# Varying an antibody Fv against a Bacillus YolD-like family protein

Target, a Bacillus YolD-like family protein: MLPEHVARLNPIIDEQQAEEFEAAIAYAMSVNKPLIFSIYESGVVNQLKGFTQYINYEKKMLHIKELSDDIHFVLLDDIVGVSYD

Starting Fv, numbered sequentially along each chain: VH: QVQLVQSGAEVKKPGSSVKVSCKASGGIFNNLGISWVRQAPGQGLEWMGGIFPFFRKKNYAQKFQGRVTITADESTSTAYMELSSLRSEDTAVYYCARLDNNDDSHSSSNDNFGSIWGQGTTVTVSS VL: QSALTQPASVSASPGQSITISCTGTSSDDGDFDYLSWYQQHPGKAPKLLIFDYFHLASGVSHRFSGSKSGNTASLTISGLQAEDEADYYCSSLDYGLVEVFGTGTKVTVL

The two are predicted to dock like this:
């Protein structure tokens, strides 16, 4: 069970970080390469490595495919980190 | 399958502006990186700039900074490139191109990766 | 912006192999660098041959191959055919979505 103070902390990304994440996502989609995403979900930050195959415009939701071919649906607003592999 | 269809040929006078359109069909426009490339007669390919519509990310080649404006209209799936203060050396064929996989941006397979180019738009700048 | 230098022209007889170099300046290394090769016949839009240094685009003959060594990428055309007579360009895309085309190489089939 995670500590309660971790569950109550919502990471706040600033405008510069958001712009960096968006640039990385746009680049990786353009060149078809995977990214390592840090995703805040239910008070926990988890990492996901995968390809962004599609962005749902209305929901602002990424469809991220892992190397295992499993597909995850991730809200853009839940992403708190993006790095290149 | 994604197709990029560009507006027709234009003849312009020096000092004027031209706006070329690039309409995407058969794909998901917001997820497309669109690049603008020109080619003067007998010359090589020259990148002008690009846009990723979903994130509204725009980049321009330094040579064209201040003269080029690239925009996108998601409701019509159309990208635009406008070049101002035209000179005779701006006479060229102007292309739009998509740089990601085929018309299926959901694919992570390298076997399906390819680029799609518009048919080109000839712009002639003469007095 | 980076520059990508190619030889101006290359020629060979049918059935031979040729290699076209594409040499960048100092910053084209690492797994997230991206380099492509295009073929262009007169009056036509460019056609993608190779992406990400090594990978054949859909529908492209296996006579085409790409390689990389240091700051130089190479396109090899084996079993040269008349229809391979065209202009060839390398192109890079950096992390800022800035694209650069090479100077271009005219291939002549003798």
């Amino acid at each position: 069970m995670l500590p309660e103070h971790v569950a109550r902390l919502n990471p706040i990304i600033d405008e510069q970080q958001a712009e960096e994440f968006e640039a990385a996502i746009a680049y990786a989609m353009s060149v078809n390469k995977p990214l390592i995403f840090s995703i805040y979900e239910s008070g926990v930050v988890n990492q996901l490595k995968g390809f962004t195959q599609y962005i749902n415009y209305e929901k602002k939701m990424l469809h991220i495919k892992e190397l295992s071919d499993d597909i995850h649906f991730v809200l853009l607003d839940d992403i708190v980190g993006v790095s290149y592999d | 399958q994604v197709q990029l269809v560009q507006s027709g040929a234009e003849v312009k006078k020096p000092g004027s502006s031209v706006k070329v359109s690039c309409k995407a069909s058969g794909g998901i426009f917001n997820n497309l990186g669109i690049s603008w490339v020109r080619q003067a007669p007998g010359q090589g390919l020259e990148w002008m700039g690009g846009i990723f519509p979903f994130f509204r990310k725009k980049n321009y080649a330094q040579k064209f900074q201040g003269r080029v404006t690239i925009t996108a209209d998601e409701s019509t799936s159309t990208a635009y490139m406008e070049l101002s203060s035209l000179r005779s050396e701006d006479t060229a064929v102007y292309y739009c191109a998509r740089l990601d996989n085929n018309d299926d941006s959901h694919s992570s397979s390298n076997d399906n990766f390819g680029s799609i180019w518009g048919q080109g738009t000839t712009v002639t700048v003469s007095s | 912006q980076s520059a990508l230098t190619q030889p101006a022209s290359v020629s060979a007889s049918p059935g031979q192999s040729i290699t076209i170099s594409c040499t960048g300046t100092s910053s084209d290394d690492g797994d997230f660098d991206y380099l492509s090769w295009y073929q262009q016949h007169p009056g036509k839009a460019p056609k993608l041959l190779i992406f990400d240094y090594f990978h054949l685009a859909s529908g492209v003959s296996h006579r085409f191959s790409g390689s990389k060594s240091g700051n130089t990428a190479s396109l090899t055309i084996s079993g040269l055919q008349a229809e391979d007579e065209a202009d060839y360009y390398c192109s890079s895309l950096d992390y800022g979505l800035v694209e650069v085309f090479g100077t271009g190489t005219k291939v002549t089939v003798l």

All structures and binding effects here were computed rather than measured.

## Variant 1

The heavy Lys57Ile and Phe113Leu variant showed greatly improved predicted binding. Lys57 had lain against target Glu22 and Ala23, hydrogen bonding to the Glu19 backbone; isoleucine kept only Ala23, a suitably nonpolar partner. Position 113 made no steady contact either way, while heavy Leu99 and Asn102 newly reached target Ser30 and Val31. Neither swap could be credited alone, and both were carried forward as the parent.

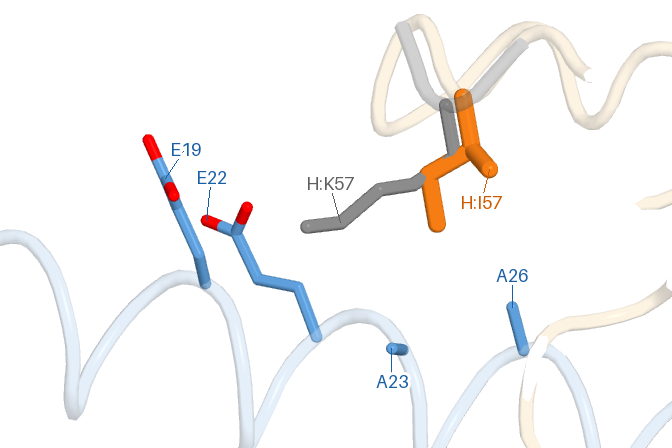
Heavy Lys57Ile by target Glu19, Glu22, Ala23 and Ala26, with the old side chain gray, the new orange and the target blue. Here and below, any dashes link polar atoms that lie close in one sampled model; some don't hold up in repeat predictions, and the text doesn't count them.

## Variant 2

Heavy Asn31Val and Phe55Thr with light Asp94Trp were predicted to be severely detrimental. No reliable pose emerged. In the parent, Asn31 hydrogen bonded to the backbone of target Ile55, Phe55 covered Glu22, Ile25, Ala26, Ile55 and Leu76, and light Asp94 grazed Tyr27. Valine lacks the bonding amide, and threonine was probably too small for that largely hydrophobic patch.

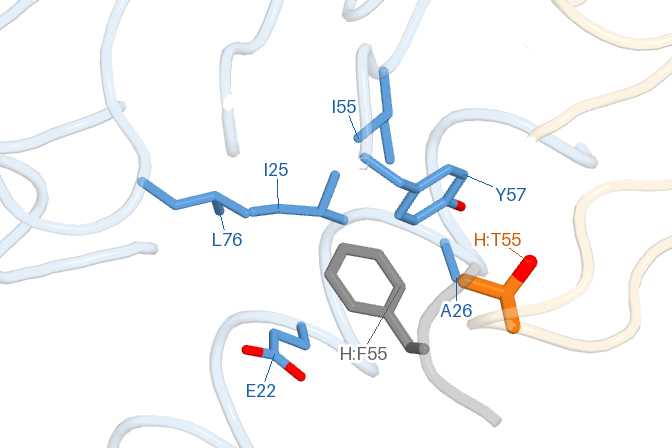
Heavy Phe55Thr by target Glu22, Ile25, Ala26, Ile55 and Leu76.

## Variant 3

Next came heavy Asn31Tyr and Ser105Leu, which lowered predicted affinity relative to the parent. Tyr31 still touched target Met29 and Ile55 and added Tyr54, but gave up the hydrogen bond to Ile55; heavy Asn102 also lost its bond to target Val31. Position 105 stayed unengaged. Extra packing apparently did not repay the lost polar contacts.

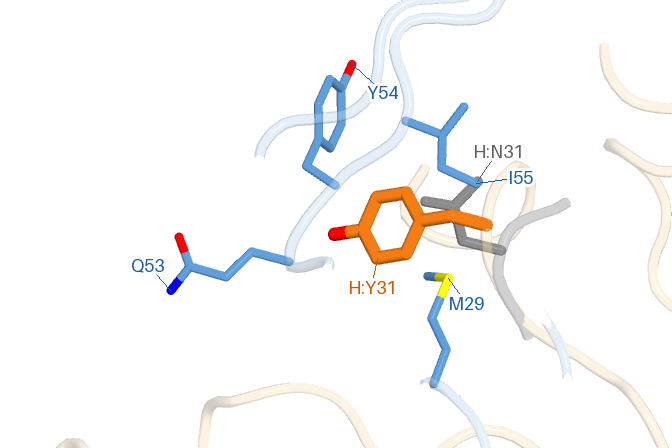
Heavy Asn31Tyr by target Met29, Gln53, Tyr54 and Ile55.

## Variant 4

In the model, heavy Gly33Tyr and Asp111Gly probably enhanced recognition of the target. Previously without steady contacts, these positions now brushed target Ser30 and Asn32, respectively. The pose shifted, shedding contacts from heavy Leu99, Asn102 and His106. Glycine may have freed CDR-H3 to settle differently, but the contacts did not explain the gain. This became the parent.

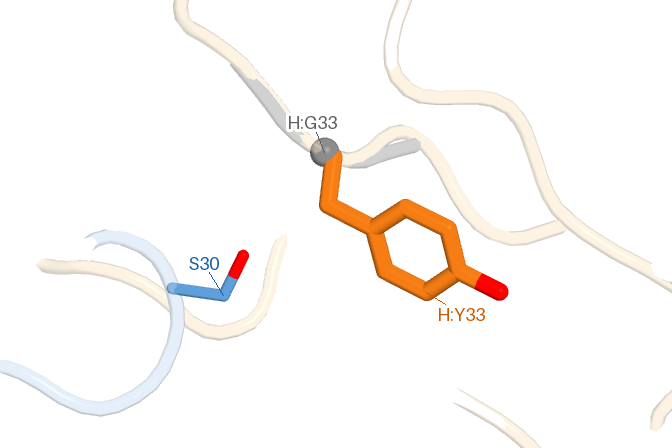
Heavy Gly33Tyr by target Ser30.

## Variant 5

With light Asp33Asn and Leu93Pro, modelled binding appeared diminished. Asp33 had lightly touched target Tyr27 and Lys33, whereas asparagine held neither. Proline kept the contact of Leu93 with Tyr27. Removing a charge near the lysine or stiffening CDR-L3 may have outweighed new contacts from heavy Phe52 and Ser107.

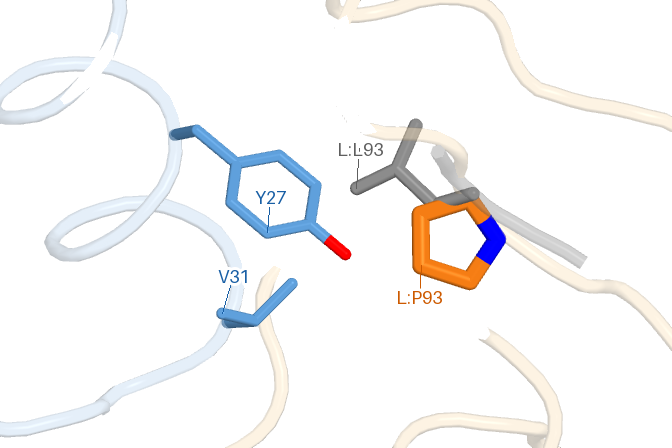
Light Leu93Pro by target Tyr27 and Val31.

## Variant 6

The heavy Tyr33Gln and light Asp94Arg variant showed sharply reduced predicted binding. The model could not place it confidently. The original residues had only skimmed target Ser30 and Tyr27, too little to explain this. Both bulky replacements of light Asp94 had now accompanied an uncertain pose, though neither was tested alone.

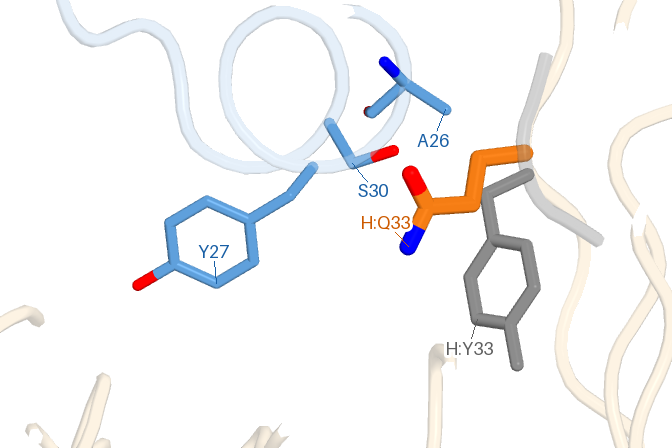
Heavy Tyr33Gln, laid onto the parent's pose, by target Ala26, Tyr27 and Ser30.

## Variant 7

For heavy Phe55Gln and Leu99Ala, the computed verdict was strongly unfavorable. Glutamine retained target Glu22 but let go of Ile25, Ala26 and Ile55, as might be expected of a polar group on a greasy surface. Ala99 lost the leucine's faint touch on Ser30. The pose moved, and new hydrogen bonds from heavy Asn112 and Leu113 to the target backbone evidently did not compensate.

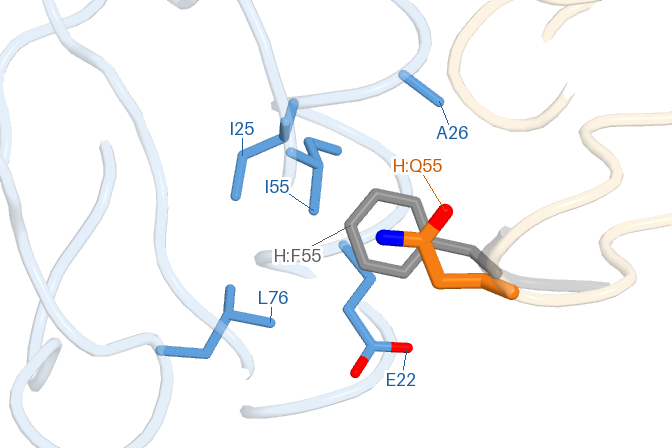
Heavy Phe55Gln by target Glu22, Ile25, Ala26, Ile55 and Leu76.

## Variant 8

Heavy Tyr33Phe, Phe54Asp and Leu113Ile together lowered the expected affinity. Positions 33 and 113 kept their marginal contacts with target Ser30 and Asn32. Phe54 had rested on target Ile55 and Tyr57, but aspartate reached only Tyr57, and light Leu97 left target Ala26. Trading a hydrophobic ring for a carboxylate was a plausible cause.

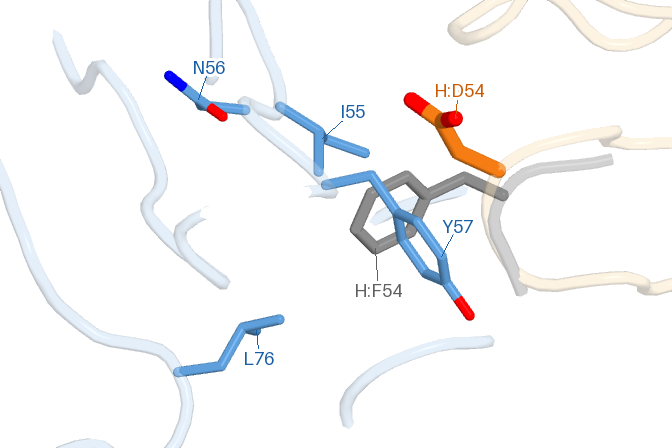
Heavy Phe54Asp by target Ile55, Asn56, Tyr57 and Leu76.

## Variant 9

According to the model, heavy Asp100Ser and light Tyr34Asp probably left recognition intact. Packing of Asp100 against target Ser30 gave way to glancing contacts with Ser30 and Val31. Light Asp34 kept target Val31 but lost the tyrosine's contact with Lys33. Neither original side chain seemed essential, but the parent was retained.

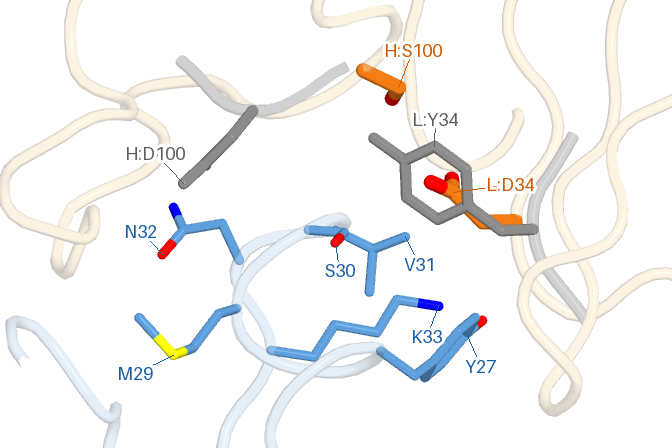
Light Tyr34Asp and heavy Asp100Ser by target Tyr27, Ser30, Val31 and Lys33.

## Variant 10

In the presence of heavy Phe52Leu and Asn110Ser, predicted binding fell steeply. Position 52 still met target Ala26 and position 110 still grazed Asn32, although light Tyr34 slipped off target Lys33. So little change in contacts did not account for so large a drop.

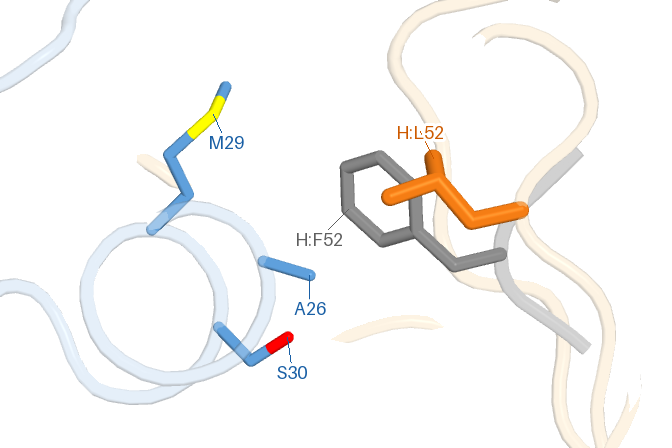
Heavy Phe52Leu by target Ala26, Met29 and Ser30.

## Variant 11

The heavy Tyr33Asn, Phe52Leu and Asp100Ser variant showed much weaker computed binding. Asn33 brushed target Ser30 as tyrosine had, Ser100 added a hydrogen bond to its backbone, and Leu52 stayed on Ala26. Light Tyr34 again lost target Lys33. Since Asp100Ser had been tolerated in variant 9, suspicion fell on the lost rings, especially Phe52, also replaced in variant 10.

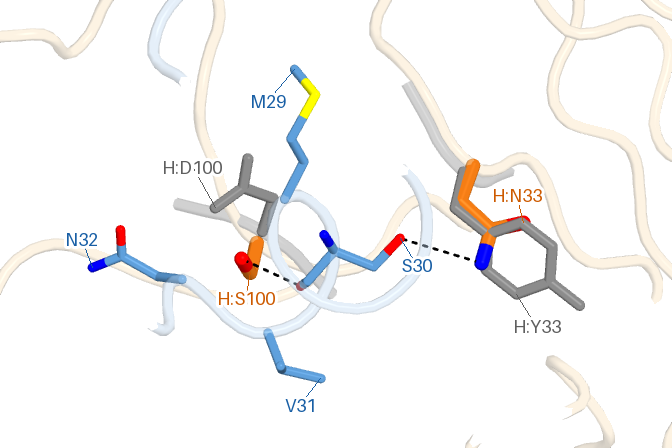
Heavy Asp100Ser and Tyr33Asn by target Met29, Ser30, Val31 and Asn32.

## Variant 12

Heavy Leu99Tyr and Asn101Arg with light Tyr34Phe were predicted to be beneficial. Where Asn101 had made no steady contact, the longer arginine lay against target Asn32 and hydrogen bonded to the backbones of Met29 and Gln53, a natural role for its guanidinium group. Tyr99 packed against Val31, whereas leucine had only grazed Ser30. Light Phe34 added Tyr27 to its partners Val31 and Lys33.

Heavy Gly111 and Asn112 also gained backbone hydrogen bonds with target Asn32. The swaps could not be ranked individually, and all three entered the parent.

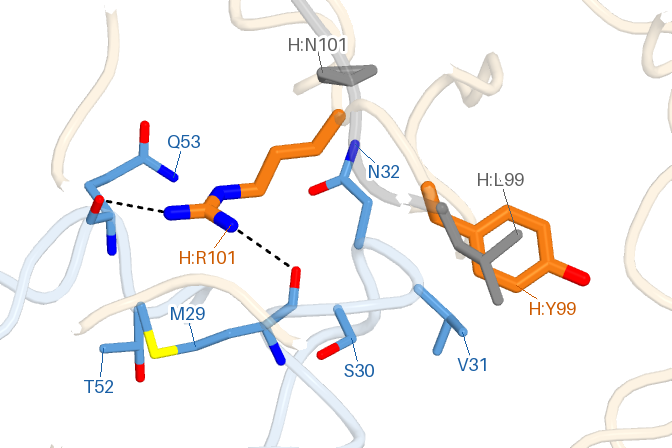
Heavy Asn101Arg and Leu99Tyr by target Met29, Ser30, Val31, Asn32 and Gln53.

## Variant 13

Then came heavy Phe55Leu and Arg101His, and predicted affinity dropped far below the parent's. Leucine kept target Glu22 and Ile55 and picked up Ala26, but lost Ile25 and Leu76. Histidine preserved the Met29 hydrogen bond and Asn32 contact but missed Gln53. Both replacements may simply have been too short.

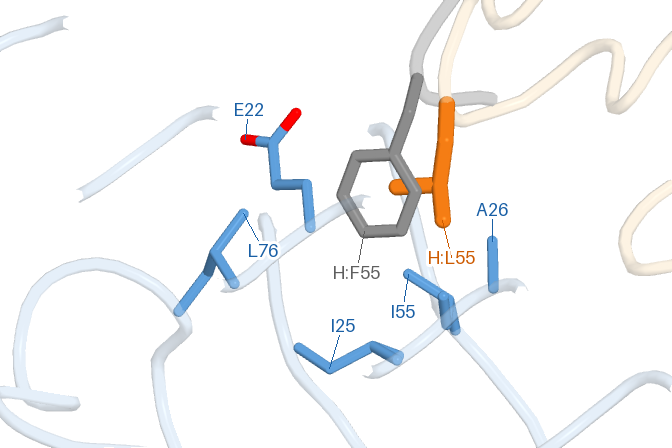
Heavy Phe55Leu by target Glu22, Ile25, Ala26, Ile55 and Leu76.

## Variant 14

By the model's estimate, heavy Ile28Leu and light Asp52Tyr probably made little difference to recognition. Leucine, like isoleucine, sat against target Tyr54. Light Tyr52 exchanged a salt bridge to target Lys33 for packing on Val31 and Lys33. Light Asp33 took over the bridge, perhaps cushioning that loss and a few others nearby. The parent stayed.

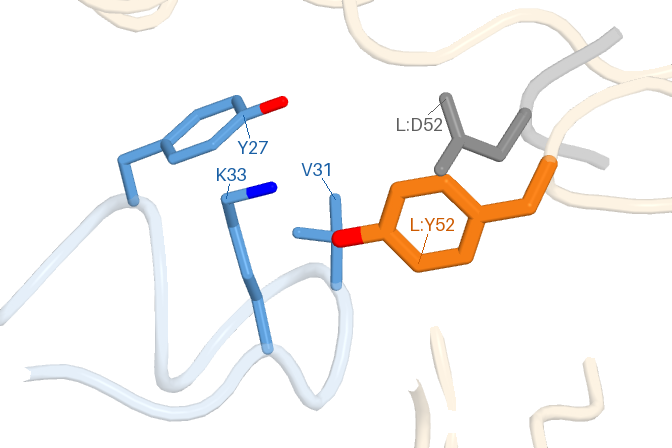
Light Asp52Tyr by target Tyr27, Val31 and Lys33.

## Variant 15

With heavy His106Asp and light Tyr95Pro, modelled binding appeared essentially unaffected. Asp106 lost the histidine's contact with target Phe51, and heavy Gly111 lost its hydrogen bond to Asn32, so both looked dispensable. Proline's nonpolar ring met target Tyr27 and Tyr84 as tyrosine had. Neither swap was kept.

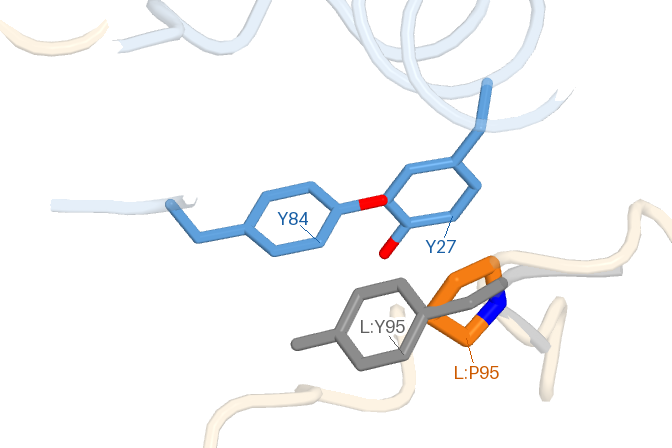
Light Tyr95Pro by target Tyr27 and Tyr84.

## Variant 16

The heavy Gly111Tyr and light Leu97Val variant showed greatly reduced predicted binding. Tyr111 only brushed target Asn32, losing the glycine's backbone hydrogen bond. The shorter Val97 kept target Tyr27 but not Ala26, and heavy Phe54 left target Asn56. Because variant 15 had tolerated losing that bond, a distorted CDR-H3 or poorer packing seemed the likelier explanation.

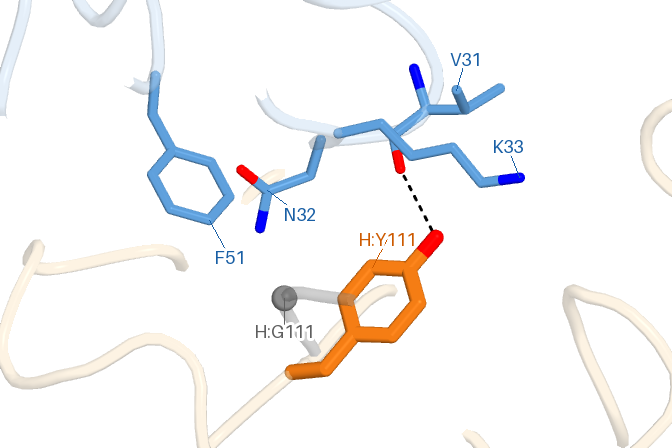
Heavy Gly111Tyr by target Val31, Asn32, Lys33 and Phe51.

## The best design

Variant 12 was the best overall, with a confidently modelled interface and far better predicted binding than the start. It carried heavy Gly33Tyr, Lys57Ile, Leu99Tyr, Asn101Arg, Asp111Gly and Phe113Leu, plus light Tyr34Phe.

Its sequence: VH: QVQLVQSGAEVKKPGSSVKVSCKASGGIFNNLYISWVRQAPGQGLEWMGGIFPFFRIKNYAQKFQGRVTITADESTSTAYMELSSLRSEDTAVYYCARYDRNDDSHSSSNGNLGSIWGQGTTVTVSS VL: QSALTQPASVSASPGQSITISCTGTSSDDGDFDFLSWYQQHPGKAPKLLIFDYFHLASGVSHRFSGSKSGNTASLTISGLQAEDEADYYCSSLDYGLVEVFGTGTKVTVL

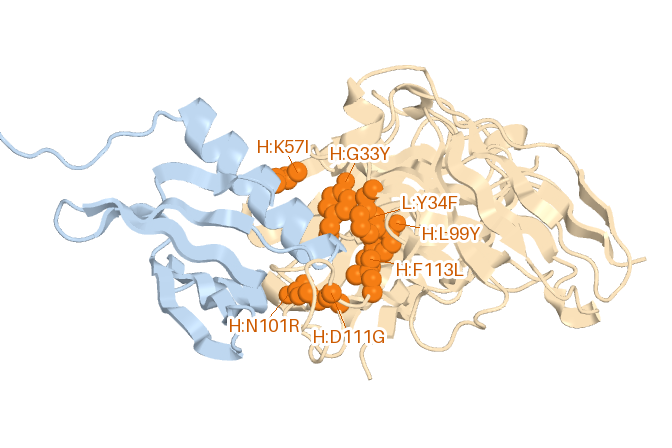
The final complex, with the target pale blue, the binder pale orange and side chains differing from the start as orange spheres.

## What this target wants

Because swaps always came in groups, preferences at single positions remained inferences. The predictions favored an aromatic CDR-H2: heavy Phe55 over target Ile25, Ile55 and Leu76, Phe54 against Ile55 and Tyr57, and Phe52 on Ala26. They also favored hydrogen bonds to the target backbone, from heavy Asn31 to Ile55 and from a long donor, heavy Arg101, to Met29 and Gln53, along with tyrosines at heavy 33 and 99 and glycine at heavy 111.

On the light chain, the favored design surrounded target Tyr27 with the hydrophobic Phe34, Leu93, Tyr95 and Leu97, and kept an aspartate near target Lys33. Heavy 28, 100 and 106 and light 34, 52 and 95 tolerated some change. The predictions argued against smaller or polar replacements for the CDR-H2 phenylalanines, losing the amide at heavy 31, and bulk at heavy 111 or light 94.